# Substitutions in a nanobody against a bacterial MPN domain-containing protein

The nanobody covered a patch of helices, strands and loops on a bacterial MPN domain-containing protein, where hydrophobic side chains lay among charged ones.

Target sequence: MRLHKLKASESTGTYLVDSPVTETDILLMARQLANLRLRRGRALTSPKEVFSHLQALLADHKHEVFALLLLDSRHRVIAFQELFRGTLDGASVYPREVVKIALEYNAAAMILVHNHPSGDPEPSQADRTLTTKLQEALNLVGVRTLDHIVVGHEGCVSLAELGYL

Starting nanobody sequence: QVQLVESGGGLVQPGGSLRLSCAASGFPFSDYLMIWVRQAPGKGPEWIAYITSGVSRNRDDSTKGRFTISRDNAKNTLYLQMTSLKPEDTALYYCARRDWEDYKKAYRGPGTQVTVSS

This is the structural model for those sequences.
């Protein structure tokens, strides 16, 4: 049972429910679908697809959460690893731990991810500094940092699209 | 094929206003962060503002409060509304996006010249 209360319909990409659903059920089903889509081994091909999955996974957190989207050499998702909760800064996310995780999963690449509990996905200077620090560490071990995505309530911002990588 | 074409530049007096447009084609416009950049003579490029599907941000320095970025996804068009123009705003203005899978690759238009002079 991978999906809460959902049954695939005859139309591709649609679902039916057999019973009434609550708001909590809908949020749980959205998180389950986002996780399933990230973990199907499908290559990431579009900025919008990544944003929506990450919003479903991170939008409801009340604290800053820093996570890693680990990818193979074909940019297929290997794992989504939540690393830290709390106020994000350079002292809170250690390159050593990020590198360790990358090597444990034999990742070829990764996307750095965190949310802003305020809902504003504007990257801060601290976010940019952390990105540079982690990218340098990962480059030394042959792991490509594809992007850093900041998740907010109304949307996501990609540091790569802004040229900060 | 990605195409970006700017328009709306020209000669304007200090204190004046201009509205720049960037017509986009060849990609799913609404899916991408778009950015306005300017390049004054003898200076490097300077980003001004960016906009996603739900978020926009202006640079907090010389253009704050005077320039507003917007987009019309139905028309595949990006806009920059410029007010209270100053001589130091004289530059080539262009719109841009990056390729997500190859972030070193950026697409930009040829630009539209804005000249602010008495």
């Amino acid at each position: 049972m991978r999906l809460h209360k959902l049954k695939a319909s005859e139309s591709t990409g649609t679902y039916l429910v057999d019973s009434p659903v609550t708001e909590t059920d809908i949020l749980l089903m959205a998180r389950q679908l986002a996780n399933l889509r990230l973990r199907r081994g499908r290559a990431l091909t579009s900025p919008k697809e990544v944003f929506s999955h990450l919003q479903a996974l991170l939008a409801d957190h009340k604290h800053e959460v820093f996570a890693l989207l680990l990818l193979d050499s074909r940019h297929r998702v290997i794992a989504f690893q939540e690393l830290f909760r709390g106020t994000l800064d350079g002292a809170s996310v250690y390159p050593r731990e990020v590198v360790k995780i990358a090597l444990e999963y034999n990742a070829a690449a990764m996307i750095l991810v965190h949310n802003h509990p305020s809902g504003d996905p504007e990257p801060s200077q601290a976010d940019r500094t952390l990105t540079t620090k982690l990218q340098e560490a990962l480059n030394l071990v042959g792991v490509r940092t594809l992007d850093h995505i900041v998740v907010g309530h109304e949307g996501c911002v990609s540091l790569a699209e802004l040229g900060y990588l | 094929q990605v195409q970006l074409v700017e328009s709306g530049g020209g000669l304007v007096q200090p204190g004046g206003s201009l509205r720049l447009s960037c017509a986009a084609s060849g990609f799913p416009f609404s899916d991408y962060l778009m950015i306005w950049v300017r390049q004054a003579p003898g200076k490097g490029p300077e980003w001004i503002a960016y906009i996603t599907s739900g978020v926009s941000r202006n640079r907090d320095d010389s253009t704050k409060g005077r320039f507003t970025i917007s987009r019309d996804n139905a028309k595949n068009t990006l806009y920059l509304q410029m007010t209270s123009l100053k001589p130091e705003d004289t530059a080539l203005y262009y719109c841009a996006r990056r390729d997500w899978e190859d972030y070193k690759k950026a697409y930009r238009g040829p630009g539209t010249q804005v000249t602010v002079s008495s």

All structures and binding effects were computed with a model rather than measured. Numbering runs sequentially along each chain, without an antibody scheme.

## Design 1: alanine in place of Tyr103

Tyr103, in the binder's third binding loop (CDR3), rested against target Ala160 and Leu165. Provided alanine stood there, the predicted hold loosened, and the substitution was dropped. No reliable binding arrangement emerged; losing the ring, its hydroxyl or both may have been responsible.

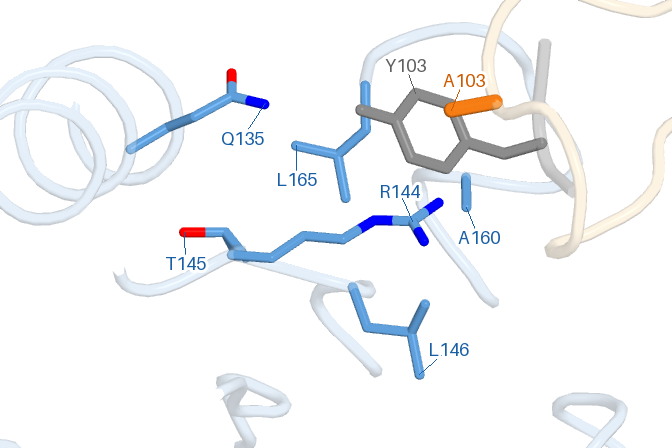
Alanine (new, orange) replaces Tyr103 (old, gray) near target Ala160 and Leu165 (blue). In every panel, a dashed line is a polar contact in that particular model; some don't hold up in repeat predictions, and the text doesn't count them.

## Design 2: histidine in place of Gly54

Gly54, in CDR2, grazed target Glu154. With histidine in place, modelled engagement was far worse than for the start, still the best design so far. The binder's position became uncertain, perhaps because this loop needed glycine's small size or backbone freedom.

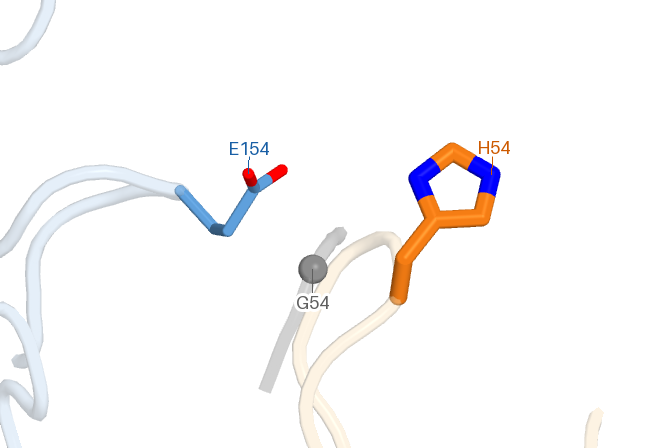
Histidine replaces Gly54 beside target Glu154.

## Design 3: leucines in place of Tyr50 and Arg57

In CDR2, Tyr50 hydrogen-bonded to target Glu122 and lay against Val157 and Leu162, while binder Arg57 formed a salt bridge with that same glutamate. With both leucines, the predicted complex seemed far more loosely bound, and neither was kept. The model could not place the binder reliably. Leucine offers neither hydroxyl nor charge, so Glu122 probably lost both partners.

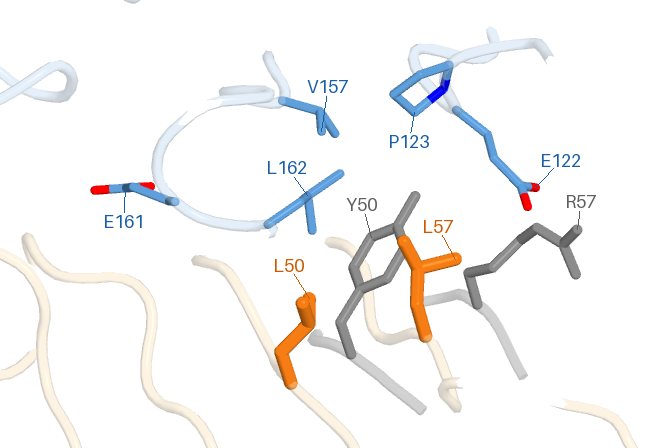
Leucines replace Tyr50 and Arg57 near target Glu122, Val157 and Leu162.

## Design 4: phenylalanine, glycine, isoleucine and valine in place of Tyr50, Thr52, Val55 and Arg57

While Tyr50 and Arg57 held target Glu122, binder Thr52 brushed target Cys156 and Val157, and binder Val55 met target Pro121. The computed verdict on these substitutions was greatly reduced binding, so the start remained the best design so far. The new contacts were uncertain. Removing Glu122's polar partners was again a plausible cause, though no substitution was isolated.

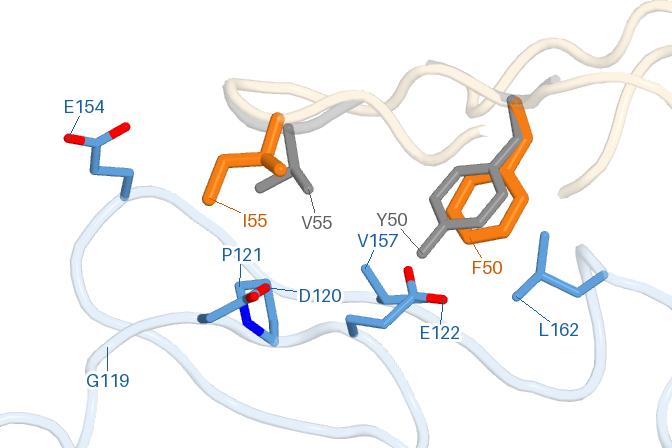
Phenylalanine replaces Tyr50 and isoleucine Val55, overlaid on the earlier pose near target Pro121 and Glu122.

## Design 5: tyrosine, lysine, asparagine and isoleucine in place of Asp31, Tyr32, Arg98 and Tyr103

In CDR1, Asp31 formed a salt bridge with target Lys48, and Tyr32 touched target Pro47. In CDR3, Arg98 met target Glu161 and Gly163, and Tyr103 met target Ala160 and Leu165. Checked in silico, the combination looked like a large downgrade and was discarded. It yielded no dependable structure. Trading an acid for a base near Lys48 may have contributed.

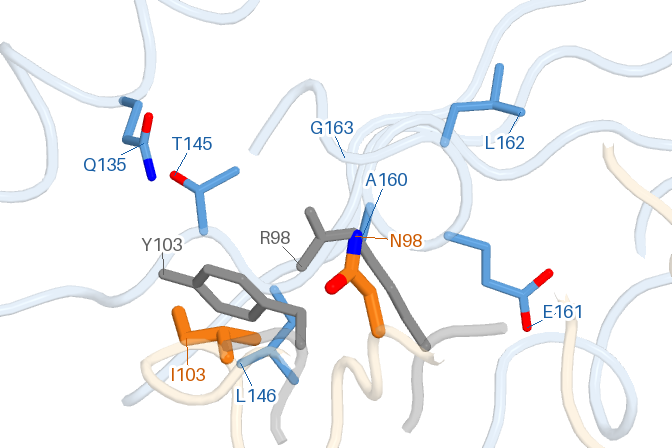
Asparagine replaces Arg98 and isoleucine Tyr103 near target Ala160, Glu161 and Gly163.

## Design 6: serine in place of Tyr103

Tyr103 still lay against target Ala160 and Leu165. Provided serine was present, the predicted hold tightened, making this the best design so far. Serine kept the Ala160 contact and hydrogen-bonded to the backbone of Leu165. Since alanine had fared worse, the gain likely came from a well-placed hydroxyl rather than smallness alone.

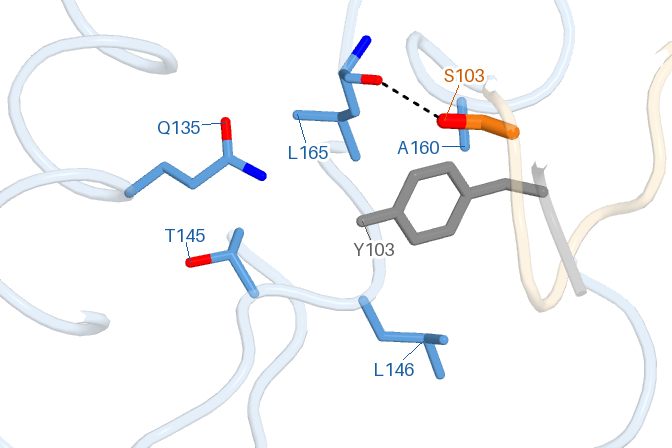
Serine replaces Tyr103 near target Ala160 and Leu165.

## Design 7: glutamate in place of Asp102

Asp102, in CDR3, made only glancing contact with target Arg144. With glutamate in place, predicted engagement was far worse than for the best design so far, and aspartate stayed. The binder found no convincing placement. Glutamate keeps the charge and adds just one carbon, and the contacts did not explain so large a loss.

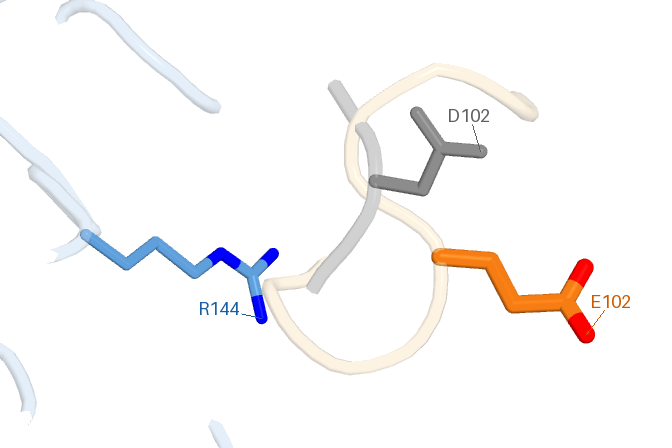
Glutamate replaces Asp102 beside target Arg144.

## Design 8: threonine in place of Pro28, leucine in place of Ala106

Neither Pro28 in CDR1 nor Ala106 in CDR3 consistently touched the target. With both substitutions, the modelled complex seemed more tightly bound and became the best design so far.

The new residues made no lasting contact either. Elsewhere, binder framework residue Trp47 settled against target Leu162 and Tyr164, and binder Arg59 hydrogen-bonded to that tyrosine, while binder Arg57 stopped leaning on target Glu122. The benefit was probably indirect, perhaps through altered loop shape, and could not be assigned to either substitution.

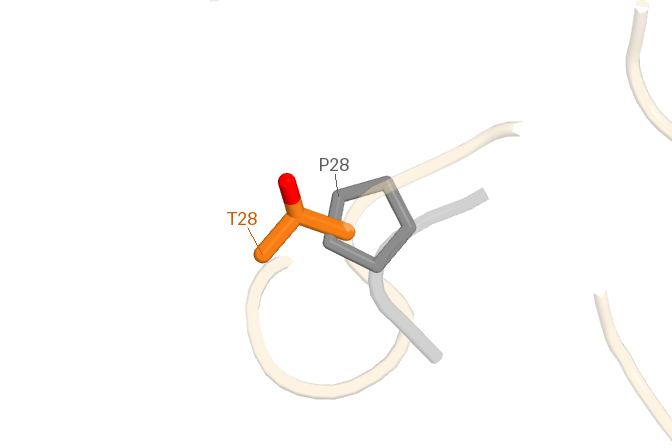
Threonine replaces Pro28, with no target residue close enough to draw.

## Design 9: aspartate in place of Tyr32, isoleucine in place of Arg98

Tyr32 now touched target Ser46, and binder Arg98 still met target Glu161 and Gly163. The computed verdict on the pair was reduced binding, and it was not kept. The binder sat differently, its Asp32 forming a salt bridge with target Arg96 and its Ile98 touching target Pro95, Arg96 and Val99. These contacts apparently did not make up for leaving the earlier arrangement.

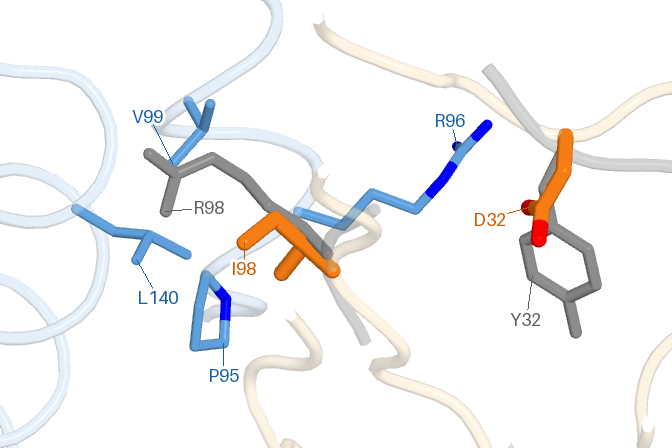
Aspartate replaces Tyr32 and isoleucine Arg98 near target Pro95, Arg96 and Val99, with the old binder overlaid on the new pose.

## Design 10: phenylalanine in place of Leu33, aspartate in place of Glu101

Leu33, in CDR1, nestled against target Glu161 and Leu162, with a backbone hydrogen bond to Glu161. In CDR3, Glu101 hydrogen-bonded to target His75, touched Leu146 and made a backbone hydrogen bond with Arg144. Checked in silico, the pair looked like a large downgrade and was dropped. No trustworthy arrangement emerged. The ring may have crowded its neighbours, or the shorter acid may have missed His75.

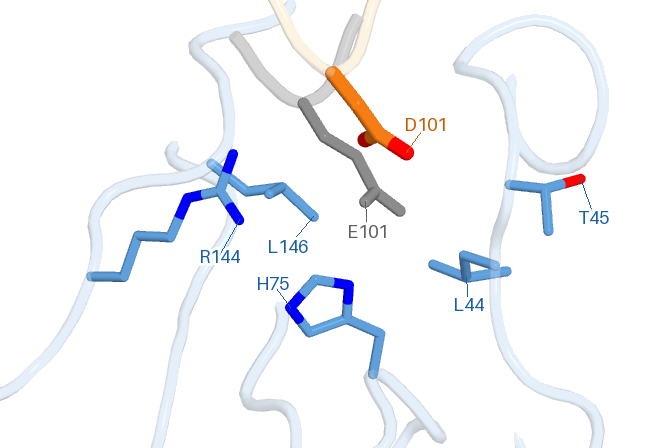
Aspartate replaces Glu101 near target His75, Arg144 and Leu146.

## Design 11: arginine, lysine, alanine and tyrosine in place of Leu33, Arg57, Arg98 and Glu101

Arg57 by now formed salt bridges with target Asp120 and Glu154. Binder Leu33 and Arg98 both touched target Glu161, and binder Glu101 held target His75. Provided all four substitutions were present, the predicted hold loosened sharply, and none was kept. The binder's placement was unresolved, plausibly because all three loops were disturbed together.

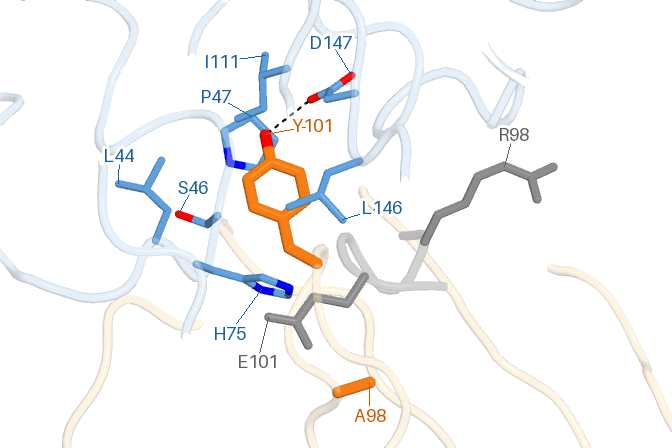
Tyrosine replaces Glu101 and alanine Arg98, with target Pro47, His75 and Leu146 drawn.

## Design 12: arginine in place of Leu33, lysine in place of Arg57

Leu33 lay against target Glu161 and Leu162, and binder Arg57 paired with target Asp120 and Glu154. With these two substitutions in place, modelled engagement was far worse than for the best design so far, which stood. The geometry was again uncertain. Lysine preserved the positive charge, making position 33 the likelier cause.

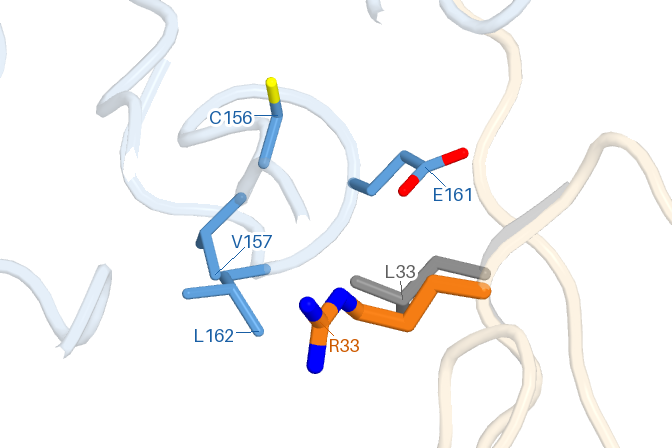
Arginine replaces Leu33 near target Val157, Glu161 and Leu162.

## Design 13: arginine in place of Leu33

Only Leu33, the neighbour of target Glu161 and Leu162, changed here. With arginine, the predicted complex seemed far more loosely bound, so leucine stayed. This substitution alone sufficed to leave the binder without a reliable position. Despite the nearby glutamate, a long, charged side chain probably fitted poorly against Leu162.

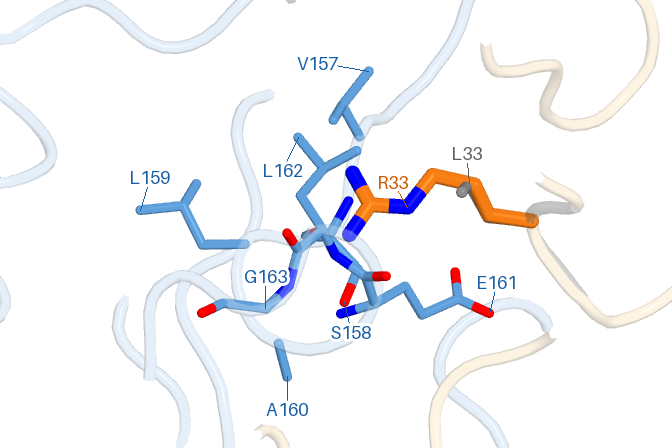
Arginine replaces Leu33, overlaid on the earlier pose near target Glu161 and Leu162.

## Design 14: glutamate in place of Gly54, tyrosine in place of Arg98

Gly54 skimmed target Glu154, while binder Arg98 rested on target Glu161 and Gly163. The computed verdict was greatly reduced binding, and both substitutions were discarded. New contacts could not be assigned with confidence. Adding an acid near one target glutamate and removing a base near another could each have hurt.

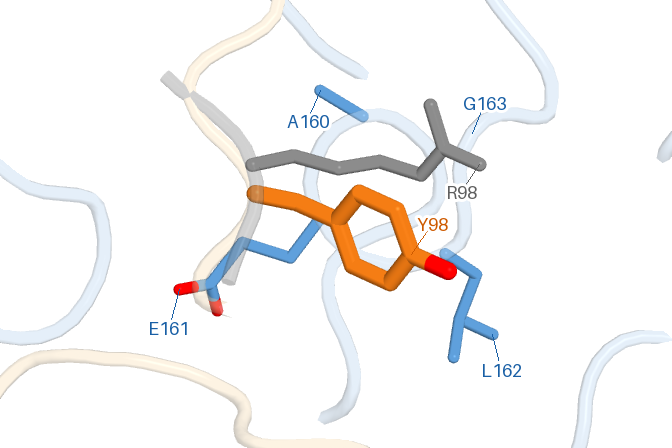
Tyrosine replaces Arg98, overlaid on the earlier pose near target Glu161 and Gly163.

## Design 15: glutamate, serine, threonine and aspartate in place of Ser30, Asp31, Tyr32 and Ser53

Ser30 made a backbone hydrogen bond with target Lys48, which binder Asp31 also touched. Binder Tyr32 met target Ser46, while Ser53 in CDR2 had no regular partner. Checked in silico, the set looked like an upgrade on the best design so far and was kept.

Binder Glu30 and Ser31 preserved the Lys48 contacts, and Asp53 added a salt bridge to that lysine. Binder Thr32 only grazed target Glu161, and binder Val55 gained contact with target Val157. The new charge pair was a plausible contributor, but no design isolated it.

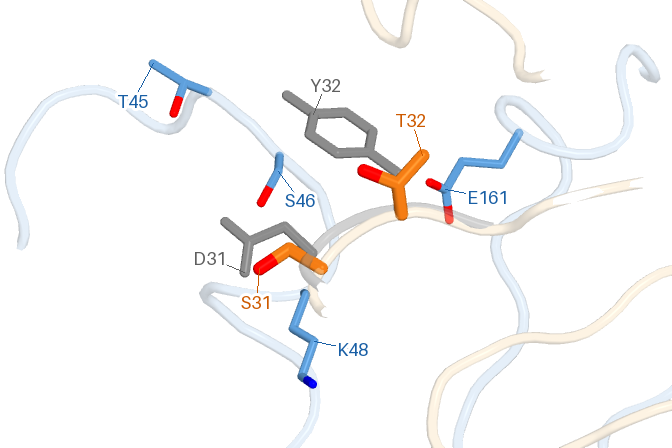
Serine replaces Asp31 and threonine Tyr32 near target Ser46, Lys48 and Glu161.

## The resulting nanobody

Design 15 was the best overall, carrying the substitutions of designs 6, 8 and 15. Its predicted binding was far better than the start's, and its interface was modelled with confidence.

Final sequence: QVQLVESGGGLVQPGGSLRLSCAASGFTFESTLMIWVRQAPGKGPEWIAYITDGVSRNRDDSTKGRFTISRDNAKNTLYLQMTSLKPEDTALYYCARRDWEDSKKLYRGPGTQVTVSS

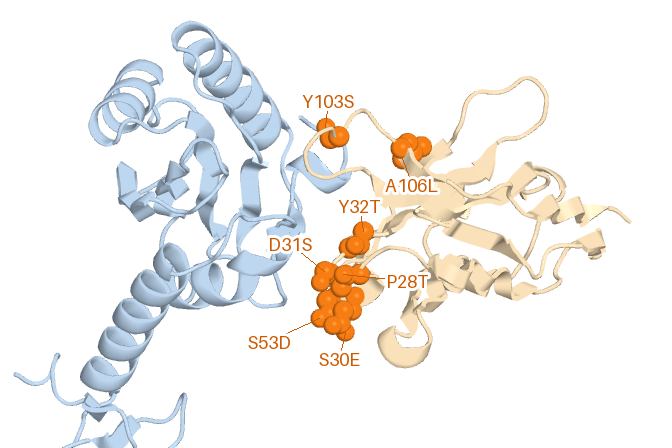
The final complex shows the target in pale blue and the binder in pale orange, with side chains that differ from the start as orange spheres.

## What this target wanted from a binder

The predictions favored hydrophobic contact around target Leu162, supplied by binder Leu33, Trp47 and Tyr50. Binder Trp100 covered another patch, including target Leu44, Pro47, Ile111 and Leu146, and hydrogen-bonded to Asp147, although it was never varied.

Around these patches, the favored design matched charges: binder Arg57 with target Asp120 and Glu154, binder Arg59 with target Glu122, and binder Asp53 with target Lys48. Hydroxyls on binder Tyr50 and Ser103 reached target Glu122 and the Leu165 backbone respectively, and binder Glu101 hydrogen-bonded to target His75.

On the binder, the predictions disfavored arginine at 33, histidine at 54, glutamate at 102 and alanine at 103, each tested alone. Every design replacing Tyr50, Arg57, Arg98 or Glu101 also fared worse, which favored keeping them, although each changed only alongside other substitutions.